The target was an EthD domain-containing protein from Teratosphaeriaceae.

Target sequence: MPPSSSTNDTSQHHTSPHPLAAMSASARASSNGVLTQNLLKRRAGITIEEFRKHYIERHGKLAIPWFLANGVTYYAQIHRPLHWTSPSAREKHESTIHLDDWDAIGEVAFAEGYGTFSNAPAYYQQVILPDERRFLLDEAFKHMKIVDADCVGGERIEFIVDGEAVVGYEEWRGVFGEYDGK

Starting binder sequence: MSREGKFRQIKVAFGNLLFKILSEFAVDNGDPEVAKELVRAVFREFRALSKSDGITDPEELHKAFRRVLENAAKTVDPSLLEIFKDLDLSKVN

The predicted pose of the binder on its target:
């Protein structure tokens, strides 16, 4: 139980094993085109610690093969504590976004020419979406909020870098194979 | 960032949200085959939109995304229009 003095890992800690957590936003974006950030809100009835554990240990991994199949070249989660990365980001967004209302960010970059999830939609519908419903609030329209890329920071944990998984996900590679083409 | 770059970012973000909304609909309310056809129709319309112009005005962008959704629904099952009429697409940046 590593950084249990805090969380699963650290805490600030940051359970991410990094120097990778220090990659700049421009390095993430410039390699692959379009970078997106989505704030996420947890399901009613679970704690922030339960949300964090589920998102990192299960959901982040099961999404990897589907993201790779759909042109995603970078995928990270940004966890609490969340903060505006600059005064200008705060001034632009704070009237419509209160960061304390949100629990994490999903950050995803697509290769140029991608940006649709046309490959293997059945995997999303039958594997990813049911898992989202275990830890995210209600429906996408309620539990996610699009925010300008590079405006919100926090504890960064990377799953896909330069089009390759940087964490193990072999169980889910096998599961995804049943949906390829579907 | 250029206007073209901002448009691409908004398009991708909106496409992602729309895909999730339609997938939730499919799982909750529809035949899986109808759901697959709806997703394909939406992205076919969305791809066609992306080729026409670089739309940078947020209000025009929202109208264009609404048309994408409506055209796809009409192609697959016009009764879906009732389900989507209350969606607030202004939440896309």
């Amino acid at each position: 139980m590593p950084p249990s003095s805090s969380t699963n890992d650290t805490s600030q800690h940051h359970t991410s094993p990094h120097p990778l957590a220090a990659m700049s936003a421009s390095a993430r974006a410039s390699s692959n085109g379009v970078l997106t950030q989505n704030l996420l809100k947890r399901r009613a009835g679970i704690t922030i610690e339960e949300f964090r554990k589920h998102y990192i240990e299960r959901h982040g991994k099961l999404a990897i093969p589907w993201f790779l199949a759909n042109g995603v070249t970078y995928y990270a989660q940004i966890h609490r504590p969340l903060h505006w990365t600059s005064p200008s980001a705060r001034e632009k967004h704070e009237s419509t976004i209160h960061l304390d209302d949100w629990d994490a960010i999903g950050e995803v970059a697509f290769a140029e020419g991608y940006g649709t999830f046309s490959n293997a939609p059945a995997y999303y519908q039958q594997v990813i979406l049911p898992d989202e419903r275990r830890f995210l609030l209600d429906e996408a329209f309620k539990h996610m909020k699009i925010v300008d890329a590079d405006c919100v920071g926090g504890e960064r944990i990377e799953f896909i870098v330069d089009g390759e998984a940087v964490v193990g996900y072999e169980e889910w590679r096998g599961v995804f194979g049943e949906y390829d083409g579907k | 960032m250029s206007r073209e770059g901002k448009f691409r970012q908004i398009k991708v973000a909106f496409g992602n949200l729309l895909f999730k909304i339609l997938s939730e609909f499919a799982v909750d309310n529809g035949d899986p085959e109808v759901a697959k056809e709806l997703v394909r129709a939406v992205f076919r319309e969305f791809r066609a939109l992306s080729k026409s112009d670089g739309i940078t005005d947020p209000e025009e962008l929202h109208k264009a995304f609404r048309r994408v959704l409506e055209n796809a629904a009409k192609t697959v099952d016009p009764s879906l229009l009732e389900i989507f009429k209350d969606l607030d697409l202004s939440k896309v940046n």

All structures and effects on binding were predicted by computation rather than measured.

## Mutant 1: A26K

The starting design served as the first template. A26K replaced an alanine in its first helix that only grazed target Q125. The mutant was far less likely to bind, by the model, and was set aside. No reliable complex emerged; a long, charged side chain may have fitted poorly here, although so faint a contact explained little.

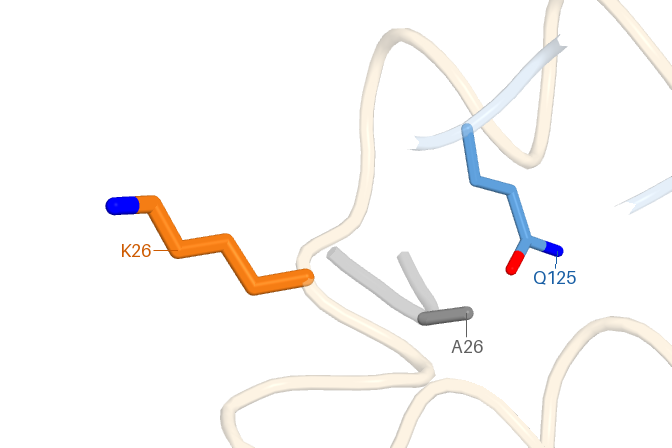
A26K laid onto the template's pose near target Q125, with the old side chain gray, the new one orange and the target's residues blue. The close-ups each come from a single predicted structure, whose polar contacts are dashed; only those that persist from model to model count as bonds in the text.

## Mutant 2: F19V

F19V shortened a first-helix residue whose ring lay against target W66, F117 and Y124. A large predicted loss followed, and the template was kept. The binder could no longer be placed with confidence, plausibly because valine was too small to fill this aromatic patch.

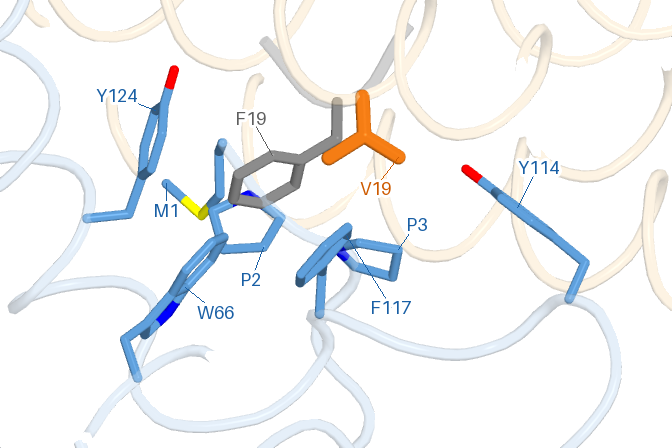
F19V with nearby target residues, including W66, Y114, F117 and Y124.

## Mutant 3: S23W

One helical turn along, binder S23 rested on target Y124. Its replacement, S23W, was predicted to weaken binding greatly and was not retained. The model found no convincing arrangement of the chains, suggesting that the helix ran too close to the target to admit an indole ring.

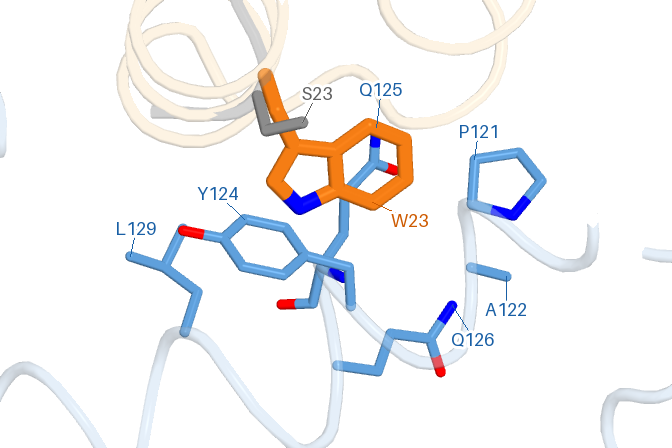
S23W laid onto the template's pose, among target residues including P121, Y124, Q125 and L129.

## Mutant 4: Q9I

Q9I replaced a first-helix glutamine that touched target V34 and hydrogen-bonded to the backbone of target L35. The mutant was expected to be a weaker binder, so glutamine stayed. Isoleucine kept the V34 contact but lost the hydrogen bond, and binder K6 lost its salt bridge to target D148. Binder V12 left target F110 and G115 for Y114, which binder S50 also reached. A β-branched side chain may have disturbed the seating of the helix.

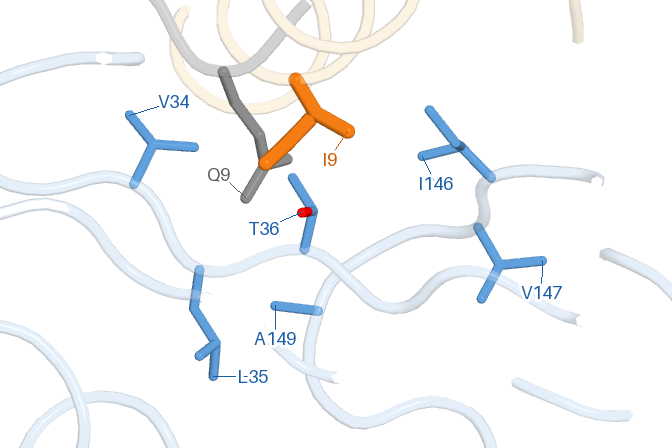
Q9I with target residues including V34, L35 and T36.

## Mutant 5: F19E

F19E put a carboxylate where the binder's phenylalanine met target W66, F117 and Y124. By the model, binding became much less likely, and the replacement was discarded. No dependable pose was obtained. Glutamate presumably gave up the ring packing while bringing a charge into largely nonpolar surroundings.

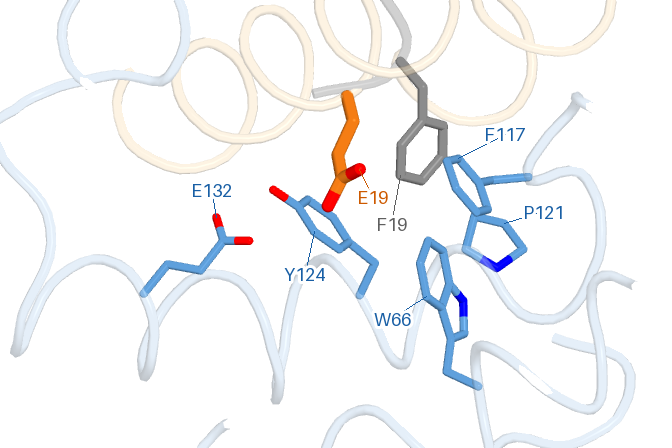
F19E laid onto the template's pose, with target W66, F117, P121, Y124 and E132.

## Mutant 6: L17F

L17F enlarged a first-helix leucine lying against target A140 and M144. Predicted binding was essentially unchanged, and the template stood. Phenylalanine preserved those contacts and reached target F141, while binder N16 and K20 met M1 and P2 at the target's N-terminus. The site apparently had room for a larger hydrophobic residue, but the added contacts brought no evident benefit.

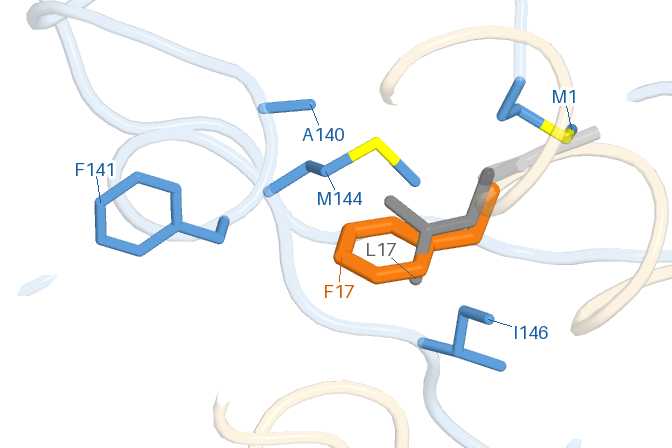
L17F with target M1, A140, F141, M144 and I146.

## Mutant 7: K20M

K20, in the binder's first helix, formed a salt bridge with target E132, hydrogen-bonded to Y124 and touched A140 and M144. K20M was predicted to strengthen binding greatly, and this mutant became the template.

Methionine gave up the polar bonds and settled against target Y124 and M144. Binder F14, F19 and L38 gained contacts with target I146, P121 and F141, respectively, while binder V12 and F43 parted from target T36 and T116. Lysine's bonds may not have repaid the cost of stripping water from its charge, whereas methionine offered similar reach without that penalty.

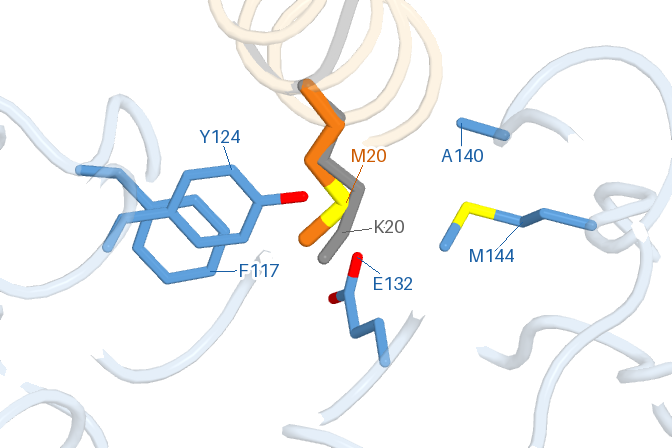
K20M with target F117, Y124, E132, A140 and M144.

## Mutant 8: E24P

E24P altered a first-helix glutamate of the K20M template that touched target L129, E139 and A140. It also hydrogen-bonded to the A140 backbone, despite the nearby negative charges of target E132 and E139. The result was a large predicted loss, and glutamate was kept. The complex was too uncertain to interpret, but proline could not make the same bond and probably distorted the helix.

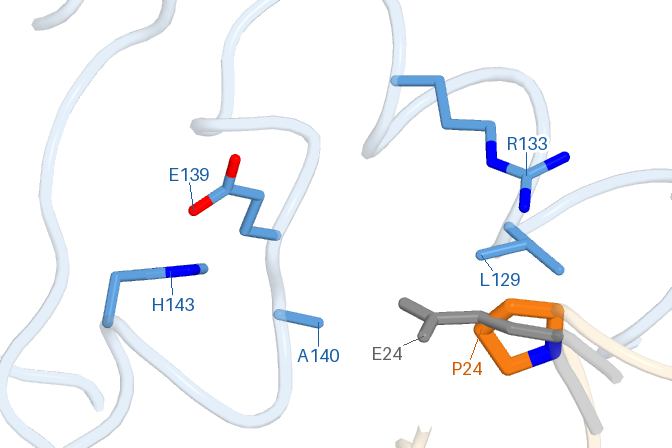
E24P with target L129, R133, E139, A140 and H143.

## Mutant 9: E24R

E24R reversed the charge of the same binder residue, which lay near target E132 and E139 and bonded to the A140 backbone. This mutant was expected to be a much weaker binder and was dropped. It yielded no trustworthy pose. Together with the proline result, this suggested that glutamate's fit and hydrogen bond mattered more than relief of charge repulsion.

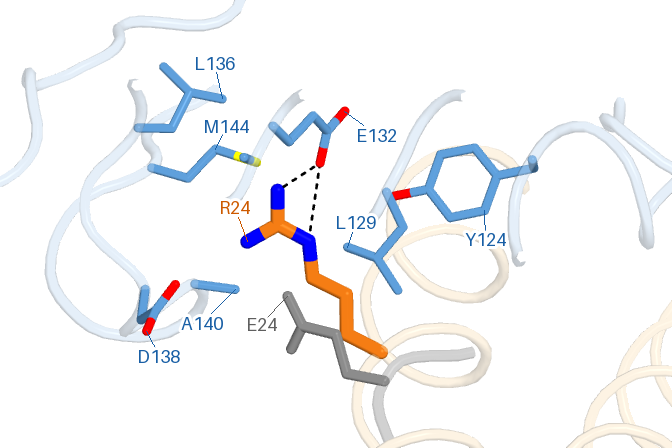
E24R with target residues including L129, E132, D138 and A140.

## Mutant 10: T75S

T75S removed a methyl group from a third-helix threonine that touched target S118 and P121. Binding was predicted to weaken sharply, leaving the template in place. Serine made no consistent contact with the target, although binder V12 regained target T36. The methyl group may have helped hold the third helix against the target.

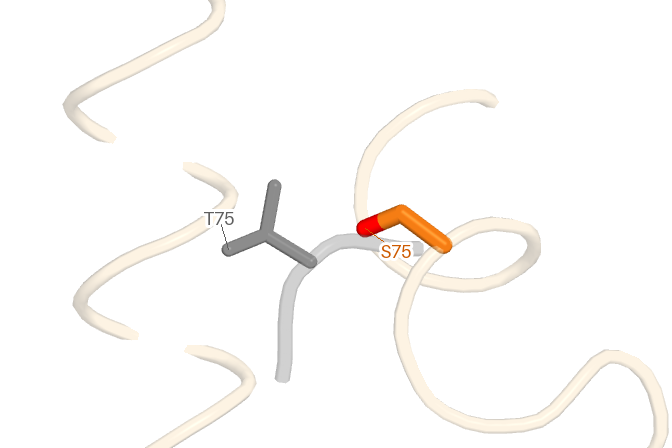
T75S, with the template binder laid onto the mutant's pose and no target residue near enough to draw.

## Mutant 11: F19W

F19W enlarged the binder ring that now contacted target W66, F117, P121 and Y124. The model made this mutant far less likely to bind, so phenylalanine remained. Tryptophan lost Y124 and the binder shifted, separating its F14, M20 and I21 from target I146, Y124 and F141, respectively. New contacts from binder L87 and K91 to target F141 and K145 evidently did not compensate. With valine and glutamate also disfavored, the site appeared to suit a nonpolar ring of phenylalanine's size.

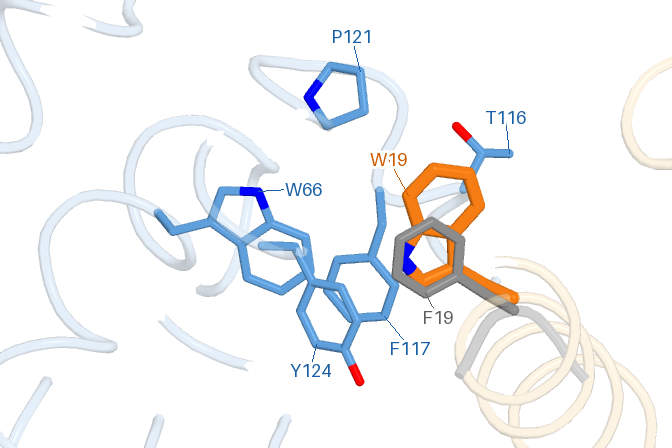
F19W with target W66, T116, F117, P121 and Y124.

## Mutant 12: K6V

K6V replaced a lysine early in the first helix that paired with target D148 and lay near the like-charged target K92. The predicted loss was large, and the replacement was not carried forward. Valine found no steady partner, and the binder moved, drawing its second-helix L38, A41 and V42 off target F141. The lost salt bridge or valine's low helix propensity might have contributed, but the local contacts did not clearly explain the movement.

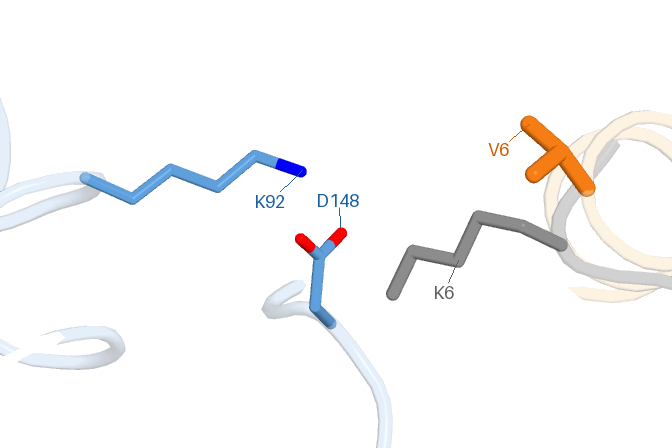
K6V with target K92 and D148.

## Mutant 13: V12T

V12T exchanged a methyl for a hydroxyl where the first helix met target V34, F110 and G115. A much weaker binder was expected, and valine was retained. Threonine touched target V34, T36 and F110 in a shifted pose, with binder F14 and L17 losing target I146 and binder L38 losing target F141. Because the side chains were so similar in shape, polarity in a hydrophobic patch was the likely cause.

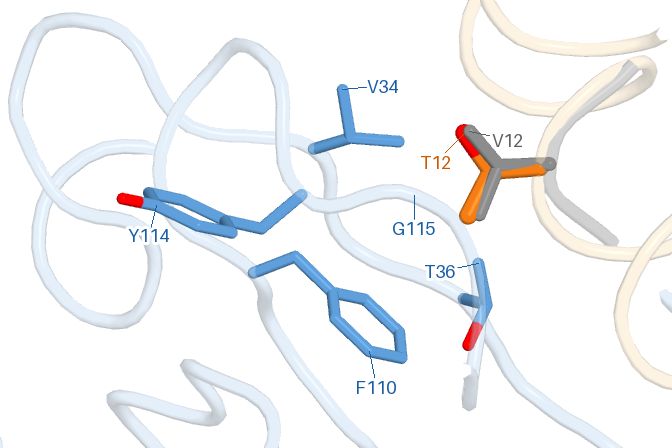
V12T with target V34, T36, F110, Y114 and G115.

## Mutant 14: Q9L

Q9L replaced the binder glutamine that touched target V34 and bonded to the L35 backbone. The mutant was about as likely to bind as the template, by the model, and did not displace it. Like isoleucine, leucine kept V34, while the hydrogen bond and the salt bridge from binder K6 to target D148 disappeared. Neither bond therefore seemed essential. Isoleucine's branching may have explained its poorer result, though the two were tested on different templates.

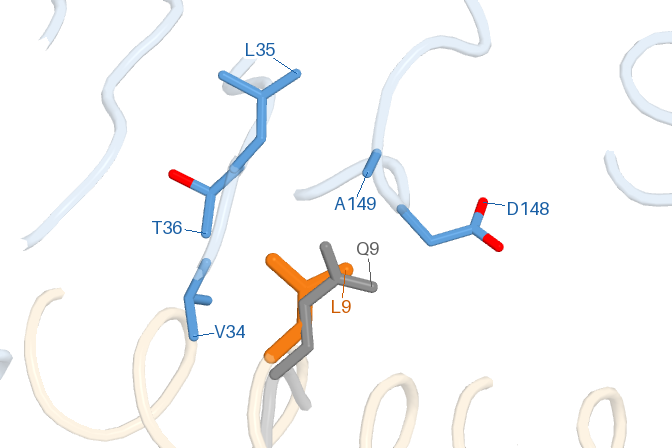
Q9L with target V34, L35, T36, D148 and A149.

## Mutant 15: T75I

T75I placed a larger, nonpolar side chain where the binder's third helix touched target S118 and P121. It produced a predicted gain and was taken into the template. Isoleucine kept those contacts and extended to target T116 and F117, while binder Q9 came to rest against target L35. The progression from serine through threonine to isoleucine suggested that this position rewarded nonpolar bulk.

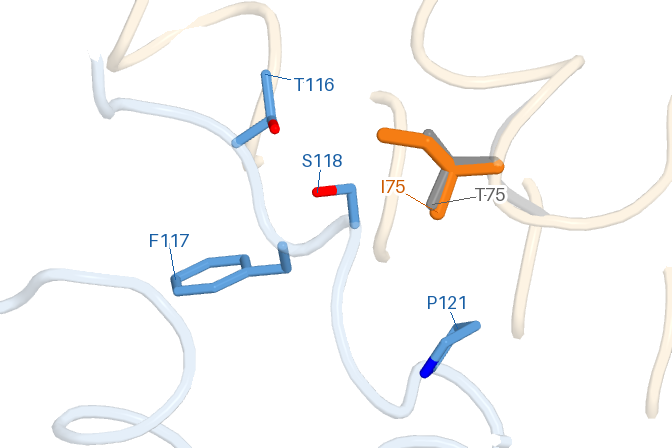
T75I with target T116, F117, S118 and P121.

## The final design and the target's preferences

The best design was K20M+T75I, expected to be a far stronger binder than the starting sequence, with a confidently predicted interface.

Final binder sequence: MSREGKFRQIKVAFGNLLFMILSEFAVDNGDPEVAKELVRAVFREFRALSKSDGITDPEELHKAFRRVLENAAKIVDPSLLEIFKDLDLSKVN

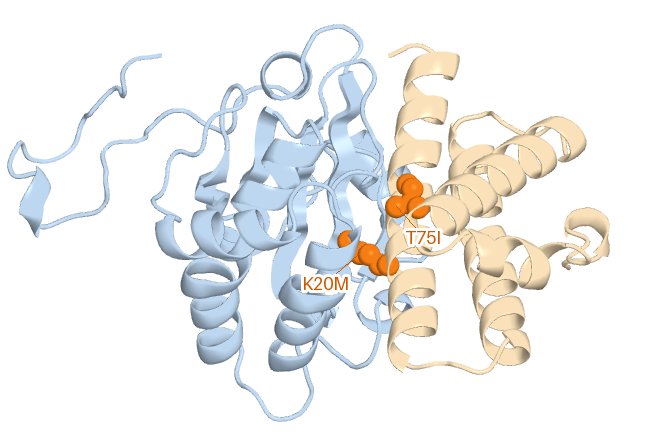
The final complex, with the target pale blue, the binder pale orange and the K20M+T75I side chains as orange spheres.

The predictions favored an interface carried by a largely hydrophobic face of the binder's first helix. They preferred valine at position 12 against target V34 and F110, phenylalanine at 19 among target W66, F117, P121 and Y124, and methionine at 20 against target Y124 and M144. Isoleucine at 75 added support from the third helix, while the second helix rested on target F141. Among the binder's charged residues, glutamate at 24, bonded to the target's A140 backbone, and lysine at 6 were worth keeping, although K6 no longer formed its salt bridge in the final model. Position 17 accepted leucine or phenylalanine, and position 9 glutamine or leucine.

The predictions argued against bulky replacements of the binder's small S23 and A26, a hydroxyl at 12, a change of size or charge at 19, proline or arginine at 24, β-branched residues at 6 and 9, and a shorter side chain at 75. Overall, they favored nonpolar side chains sized to their sites over the mere addition of contacts or pairing of opposite charges.